User: An arginine that follows two prolines lies at the heart of a site on a periplasmic heavy metal sensor from Acidobacteriaceae, and a nanobody is designed against it.

Target sequence: MTGNSTASGSSSGSGVQFGPPRRWWDDKSAMKTVGISSEQKKNMDAIFDANKPAILSSYQSFLKEQSKLSAISKNSQADKASLFAQIDAVNQARASLQKTVAQMYLEIRQVMSSQQIEKLEKLQ

Starting nanobody: QVQLQESGGGLVQPGGSLRLSCSASGSIRSDDNMGWYRQALGKQRELVANIFSGWLILYIDSVKGRFTISRDNAKNMVYLQMNSLKPEDTAVYFCNAQVSVRIASAYYRDYWGQGTQVTVSS

Predicted complex (target, then binder):
């Protein structure tokens, strides 16, 4: 166990961020270690494909709101109300992305046995 | 952890082409995402193209139809083919990897290469 935590607000590129989901079941090493069958992989692919439009839409919205915040931050004449509103918009878009990704990963876990889930957790 | 190294930059005339390459090594998995960003002098770094392993390729509007991103997972390489180059494309181009903190997680860290200069001038 490490007691080390990274301070929020350190330079970008050094912190942990929430973002686009991954298809971990495509990785051959992970598939073998967890014991994912061909049928399970097929089901996981279908779950991803069903969730993909919502995830893509929420990710694109998040990128758009982040771009707007970046533009306001460069404007030395930006007023407080516009800045705060855009911060709120970015956080709302981030939450929407988190929900769409969480929904997909919950469905992925539902096709796994408890033993497979335990093996996946140990890969960390 | 993850090391990224870009190559293929250079000086080219408007309308010309360049192909950038990025070699990835270290703890990168085939399901991690990769992309290209650029930073022009005095400007903020901006996305150019992302390739989401297994499902999507995204481009910013200003490069659509001119730039093509591709990835070779067996070689841990990502490429950016840049055609019909314009002076506005002049920038340092950075390879990026979005490497998951944990398997089955959407939390990630960005890793960056050191950049390769692309200059488009007549």
């Amino acid at each position: 166990m490490t007691g080390n935590s990274t301070a929020s607000g350190s330079s970008s590129g050094s912190g942990v961020q929430f973002g686009p989901p991954r298809r971990w079941w495509d990785d051959k090493s992970a598939m073998k270690t967890v014991g994912i069958s061909s049928e399970q992989k097929k089901n996981m692919d279908a779950i991803f494909d069903a969730n993909k439009p919502a995830i893509l839409s929420s990710y694109q919205s998040f990128l758009k709101e982040q771009s707007k915040l970046s533009a306001i931050s460069k404007n030395s004449q930006a007023d407080k109300a516009s800045l705060f509103a855009q911060i709120d918009a970015v956080n709302q878009a981030r939450a929407s992305l988190q929900k769409t990704v969480a929904q997909m990963y919950l469905e992925i876990r539902q096709v796994m046995s408890s033993q497979q889930i335990e093996k996946l957790e140990k890969l960390q | 952890q993850v090391q990224l190294q870009e190559s293929g930059g250079g000086l080219v005339q408007p309308g010309g082409s360049l192909r950038l390459s990025c070699s990835a090594s270290g703890s990168i998995r085939s399901d991690d995402n990769m992309g290209w960003y650029r930073q022009a002098l005095g400007k903020q770094r901006e996305l150019v193209a992302n390739i989401f392993s297994g499902w999507l390729i995204l481009y910013i509007d200003s490069v659509k139809g001119r730039f093509t991103i591709s990835r070779d997972n067996a070689k841990n390489m990502v490429y950016l083919q840049m055609n019909s180059l314009k002076p506005e494309d002049t920038a340092v181009y950075f390879c990026n990897a979005q490497v998951s903190v944990r398997i089955a997680s959407a939390y990630y860290r960005d890793y960056w290469g050191q950049g390769t200069q692309v200059t488009v001038s007549s």

How do the two meet?

Reply: Structures and binding changes here are all computed, not measured. Numbering runs sequentially along each chain, without an antibody scheme. The binder's CDR1 loop approaches that arginine, target Arg22. CDR2 meets the target helix bearing Lys52, Leu56 and Tyr59, while CDR3 follows the target's Val16 to Phe18 strand and reaches Trp24. Each mutation changes the binder and is compared with the baseline, the best design so far.

User: What about arginine 102 to glutamine with alanine 106 to valine?

Reply: Arg102 forms a salt bridge with target Glu121 and a hydrogen bond to Gln124, while Ala106 rests on target Phe18. The mutant scores below the baseline. Valine adds contact with target Val101 and Tyr105, but glutamine loses both polar links, which may outweigh that.

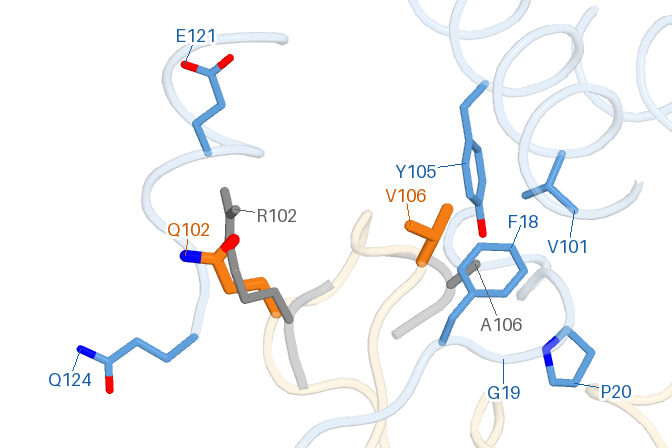
Arginine 102 to glutamine and alanine 106 to valine, old side chains gray and new ones orange, with target Phe18, Glu121 and Gln124 in blue. Here and below, any dashes link polar atoms that lie close in one sampled model; the discussion ignores those that don't recur across predictions.

User: And arginine 29 to phenylalanine with serine 100 to aspartate?

Reply: Arg29 pairs with target Asp27, and Ser100 lies against target Arg22. The predicted effect is negative. Aspartate gains a salt bridge to Arg22, but phenylalanine forfeits the one to Asp27, and binder Trp55 loses a hydrogen bond. The trade seems unfavorable.

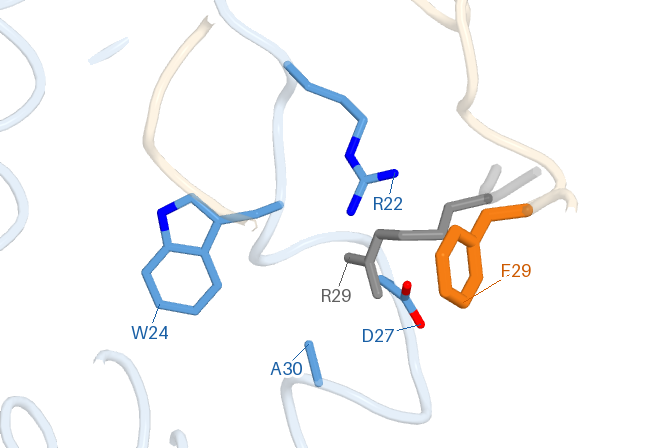
Arginine 29 to phenylalanine, near target Arg22 and Asp27.

User: What does phenylalanine 52 to tyrosine do?

Reply: This CDR2 ring sits against target Pro20 and Tyr59. The mutation is predicted to strengthen binding, and it enters the baseline. Tyrosine keeps both contacts and adds a hydrogen bond to Tyr59, so its hydroxyl is the likely source of the gain.

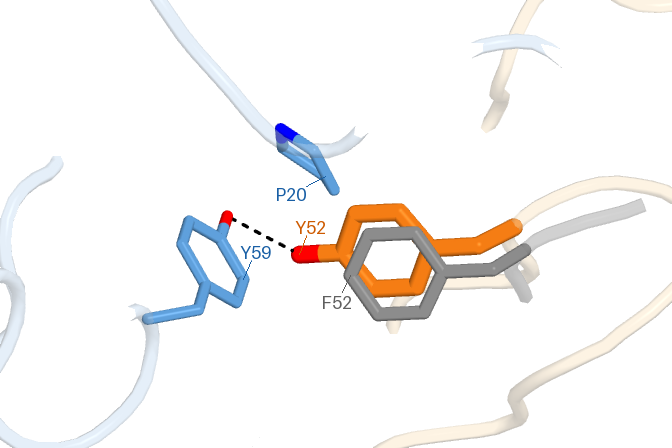
Phenylalanine 52 to tyrosine, beside target Pro20 and Tyr59.

User: How about serine 105 to phenylalanine with arginine 109 to histidine?

Reply: Ser105 only grazes target Arg22 and Tyr105, while Arg109 leans on target Val16. This mutant scores far below the baseline. Phenylalanine finds no firmer contact, and the shorter histidine leaves Val16. Those small differences do not fully explain the drop.

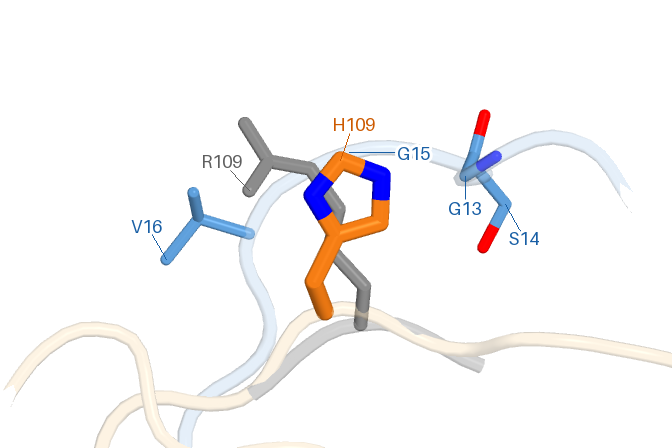
Arginine 109 to histidine, near target Ser14, Gly15 and Val16.

User: And tyrosine 107 to aspartate?

Reply: Tyr107 covers target Val16 and Phe18 and hydrogen-bonds to Gln98. The change is predicted to destabilize the complex. Aspartate retains only Val16, and a small charged group is probably a poor cover for this hydrophobic patch.

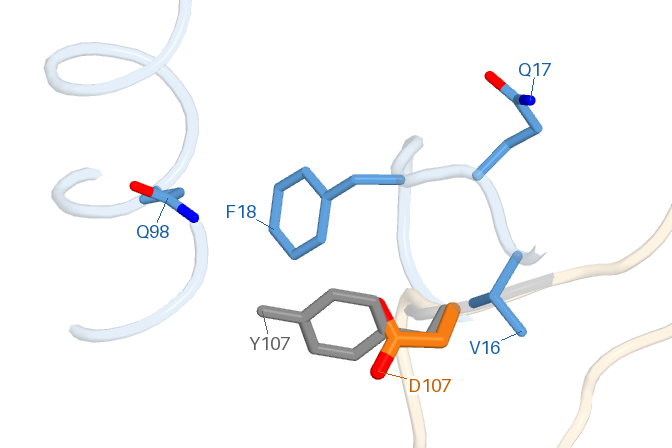
Tyrosine 107 to aspartate, with target Val16, Phe18 and Gln98.

User: What happens with leucine 56 to aspartate plus alanine 106 to leucine?

Reply: Binder Leu56 meets the target's own Leu56, and Ala106 touches target Phe18. Binding is predicted to weaken greatly. The new leucine reaches target Pro21 and Val101, but aspartate abandons the leucine pairing and the nanobody shifts. Lost hydrophobic contact or crowding at 106 could be responsible.

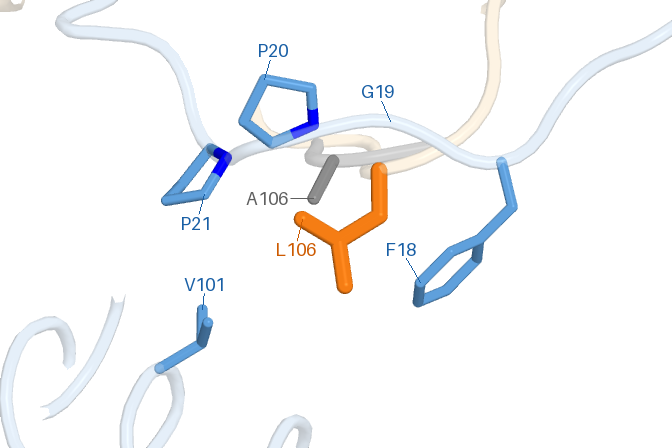
Alanine 106 to leucine, among target Phe18, Pro21 and Val101.

User: And aspartate 31 to glycine?

Reply: In the baseline, Asp31 just brushes target Arg22, Arg23 and Trp24. The mutant scores lower. Glycine's backbone bonds to Arg22, but the pose moves and binder Ile103 leaves target Trp24. Removing a negative charge beside two arginines may also cost something.

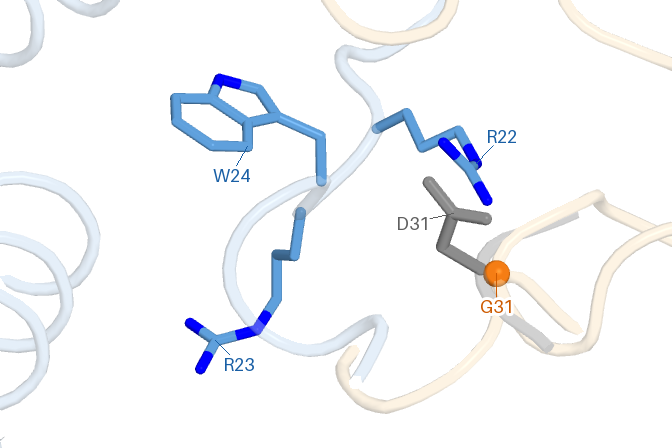
Aspartate 31 to glycine, near target Arg22, Arg23 and Trp24.

User: What about isoleucine 103 to tyrosine with tyrosine 108 to glycine?

Reply: Ile103 nestles against target Trp24 and Leu123, and Tyr108 lies along target Gln17, Phe18 and Gly19. The predicted effect is strongly negative. The new tyrosine extends to target Asp27 and Ala30, while glycine keeps only a backbone bond to Gln17. Glycine may loosen the loop, though either mutation could be at fault.

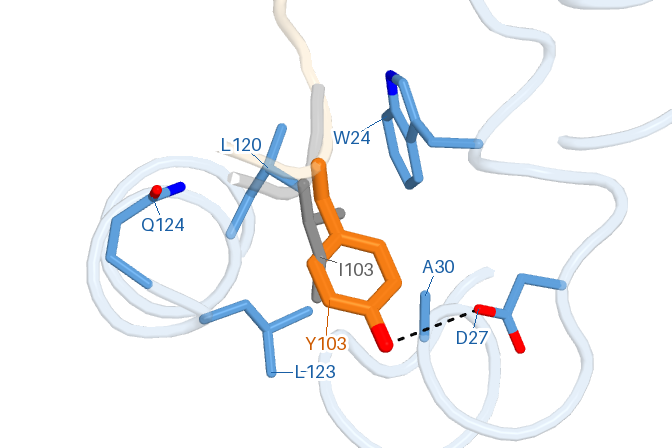
Isoleucine 103 to tyrosine, with target Trp24, Asp27, Ala30 and Leu123.

User: And tyrosine 108 to leucine alone?

Reply: Besides lying along that stretch, Tyr108 pairs its backbone with target Gln17. The mutant falls below the baseline. Leucine preserves the pairing but otherwise touches only target Gly19, and the pose shifts. It apparently gives up contact without offering a replacement.

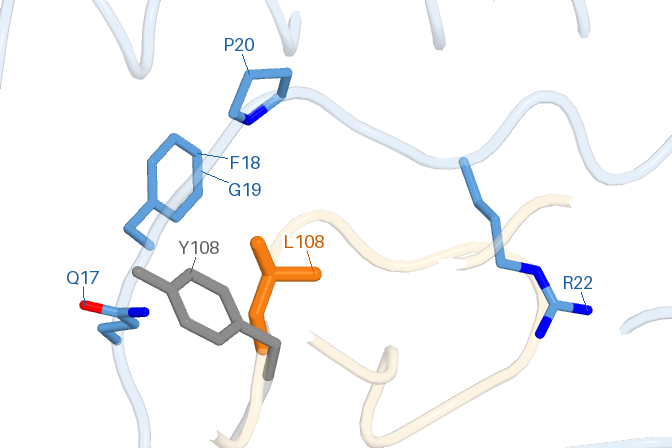
Tyrosine 108 to leucine, along target Gln17, Phe18 and Gly19.

User: How does arginine 102 to tyrosine with serine 105 to arginine fare?

Reply: Arg102 now rests on target Gln124, and Ser105 skims target Arg22 and Tyr105. The pair is predicted to destabilize the complex severely. Neither replacement holds a steady contact, and the nanobody moves, losing several hydrogen bonds. These bulky groups may disturb the CDR3 tip.

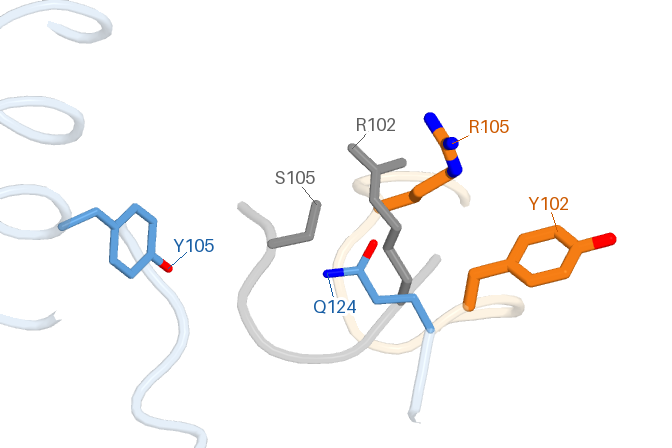
Arginine 102 to tyrosine and serine 105 to arginine, near target Tyr105 and Gln124.

User: And alanine 104 to arginine with serine 105 to valine?

Reply: Ala104 tucks against target Trp24 and Leu120, next to the lightly engaged Ser105. The mutant scores far below the baseline. Arginine leaves Trp24 and touches target Leu120 and Glu121, valine adds nothing, and the pose shifts. A long charged chain probably fits this hydrophobic spot badly.

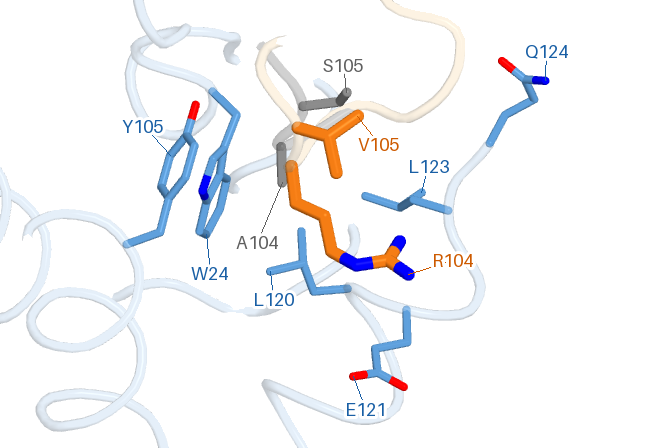
Alanine 104 to arginine and serine 105 to valine, with target Trp24, Tyr105, Leu120 and Glu121.

User: What about glycine 54 to leucine, again with serine 105 to valine?

Reply: Gly54 has only glancing contact with target Arg23 and Asp26, as Ser105 does with target Arg22 and Tyr105. The predicted effect is negative. Leucine settles on Asp26, but the nanobody shifts and binder Trp55 loses its backbone bond to target Lys52. Either loop may resist the added bulk.

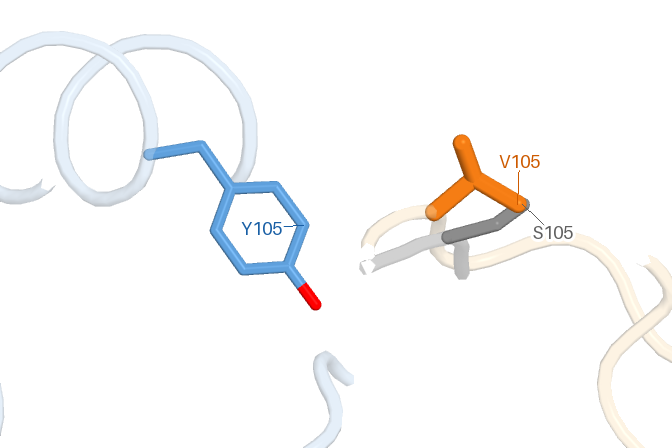
Serine 105 to valine, beside target Tyr105.

User: And aspartate 110 to serine?

Reply: Asp110 sits at the margin, faintly touching target Ser8, Gly9 and Gln17. The mutation is predicted to weaken binding. Serine merely grazes target Gly13, while binder Tyr108 loses side-chain contact with target Gln17 and Phe18, so the effect may be indirect.

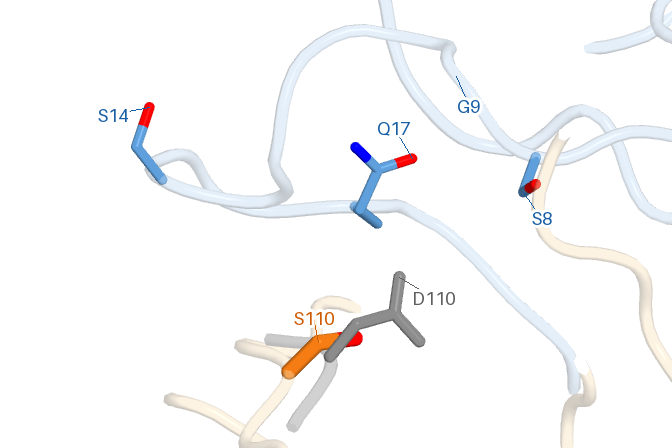
Aspartate 110 to serine, near target Ser8, Gly9 and Gln17.

User: What comes of serine 100 to tyrosine with tyrosine 108 to glutamine?

Reply: Ser100 touches target Arg22, and Tyr108 runs along target Gln17 to Gly19. Together the mutations are predicted to stabilize the complex, and both join the baseline. In a shifted pose, Tyr100 lies against target Pro21 and Arg22, and Gln108 keeps the backbone pairing with Gln17. Both hydrogen-bond to the backbone of target Pro20, which plausibly helps, though their shares cannot be separated.

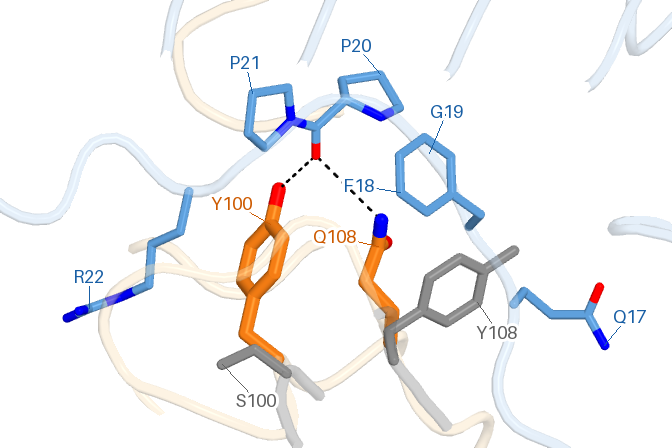
Serine 100 to tyrosine and tyrosine 108 to glutamine, around target Gln17, Pro20, Pro21 and Arg22.

User: And returning tyrosine 52 to phenylalanine?

Reply: Tyr52 contacts target Pro20 and Tyr59, hydrogen-bonding to the latter. The reversal scores below the new baseline. The ring contacts survive but the bond disappears, again suggesting that the hydroxyl matters.

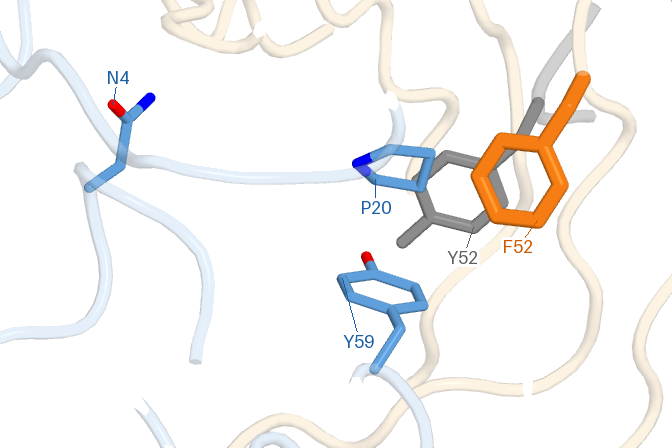
Tyrosine 52 to phenylalanine, beside target Pro20 and Tyr59.

User: How about leucine 56 to isoleucine with alanine 104 to isoleucine?

Reply: Binder Leu56 touches target Leu56, and Ala104 fits against target Trp24 and Leu120. The predicted effect is sharply negative. Both isoleucines keep those contacts and add others, at target Lys52 and Tyr105 respectively, so contacts alone do not explain it. Branching next to the backbone might strain either loop.

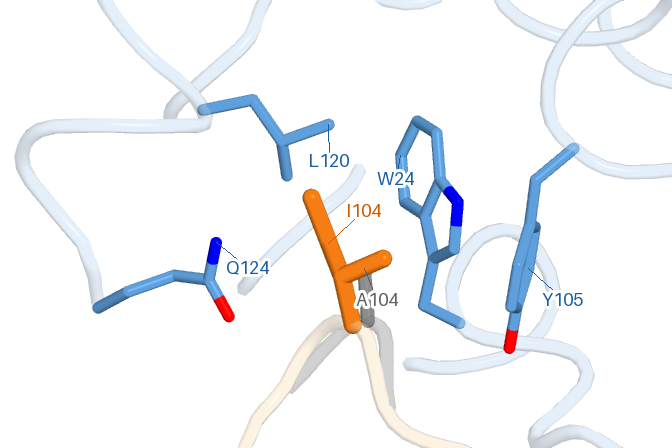
Alanine 104 to isoleucine, among target Trp24, Tyr105 and Leu120.

User: And isoleucine 103 to threonine?

Reply: Ile103 rests on target Trp24 and Leu123, with its backbone bonded to Arg22. The mutant scores far below the baseline. No reliable bound arrangement emerges, so new contacts cannot be described. Threonine is presumably too small and polar for this patch.

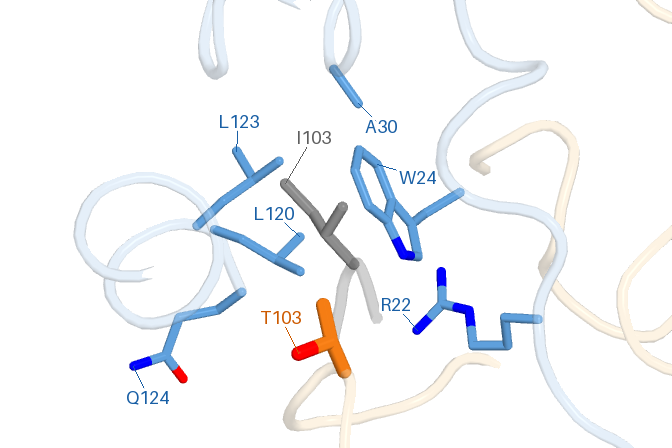
Isoleucine 103 to threonine, near target Arg22, Trp24 and Leu123.

User: What about tyrosine 100 to leucine?

Reply: Tyr100 lies against target Pro21 and Arg22 and bonds to the backbone of Pro20. The change is predicted to weaken binding greatly. The mutant's placement is too uncertain to interpret, but leucine lacks both the flat ring and the hydroxyl that seem to suit this spot.

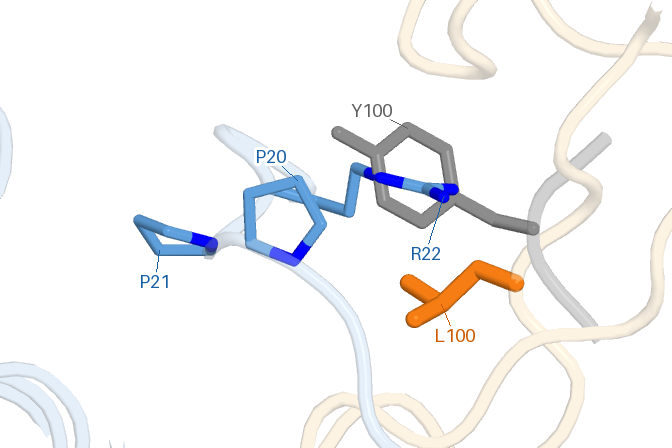
Tyrosine 100 to leucine, near target Pro20, Pro21 and Arg22.

User: Which design is best overall?

Reply: The one carrying phenylalanine 52 to tyrosine, serine 100 to tyrosine and tyrosine 108 to glutamine. It scores far above the start, with a confidently predicted interface.

Final nanobody: QVQLQESGGGLVQPGGSLRLSCSASGSIRSDDNMGWYRQALGKQRELVANIYSGWLILYIDSVKGRFTISRDNAKNMVYLQMNSLKPEDTAVYFCNAQVYVRIASAYQRDYWGQGTQVTVSS

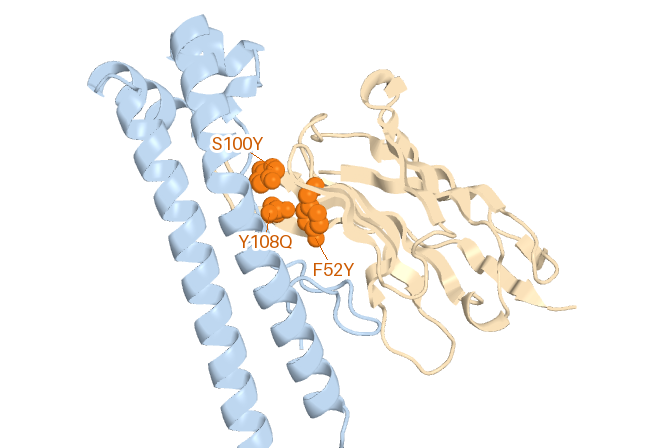
The whole final complex, with the target pale blue, the binder pale orange and side chains that differ from the start as orange spheres.

User: So what does this target want from a binder?

Reply: The predictions favor a CDR3 that pairs its backbone with target Gln17 and Gly19, plus side chains that hydrogen-bond around Pro20. Binder Tyr100 and Gln108 do this together, while Tyr52 combines ring contact with a bond to target Tyr59.

Hydrophobic contacts support that network: binder Ile103 and Ala104 at target Trp24, Tyr107 over target Val16 and Phe18, and Trp55 and Leu56 against the target helix. An acidic residue at binder position 31 suits target Arg22.

The predictions disfavor small polar or charged replacements at binder positions 103 and 107, and leucine at 100 or 108. Every mutant that enlarges 104, 105 or 106 also scores lower, though each carries a second mutation. Extra contacts alone are a poor guide, and even marginal residues such as binder Asp110 appear worth keeping.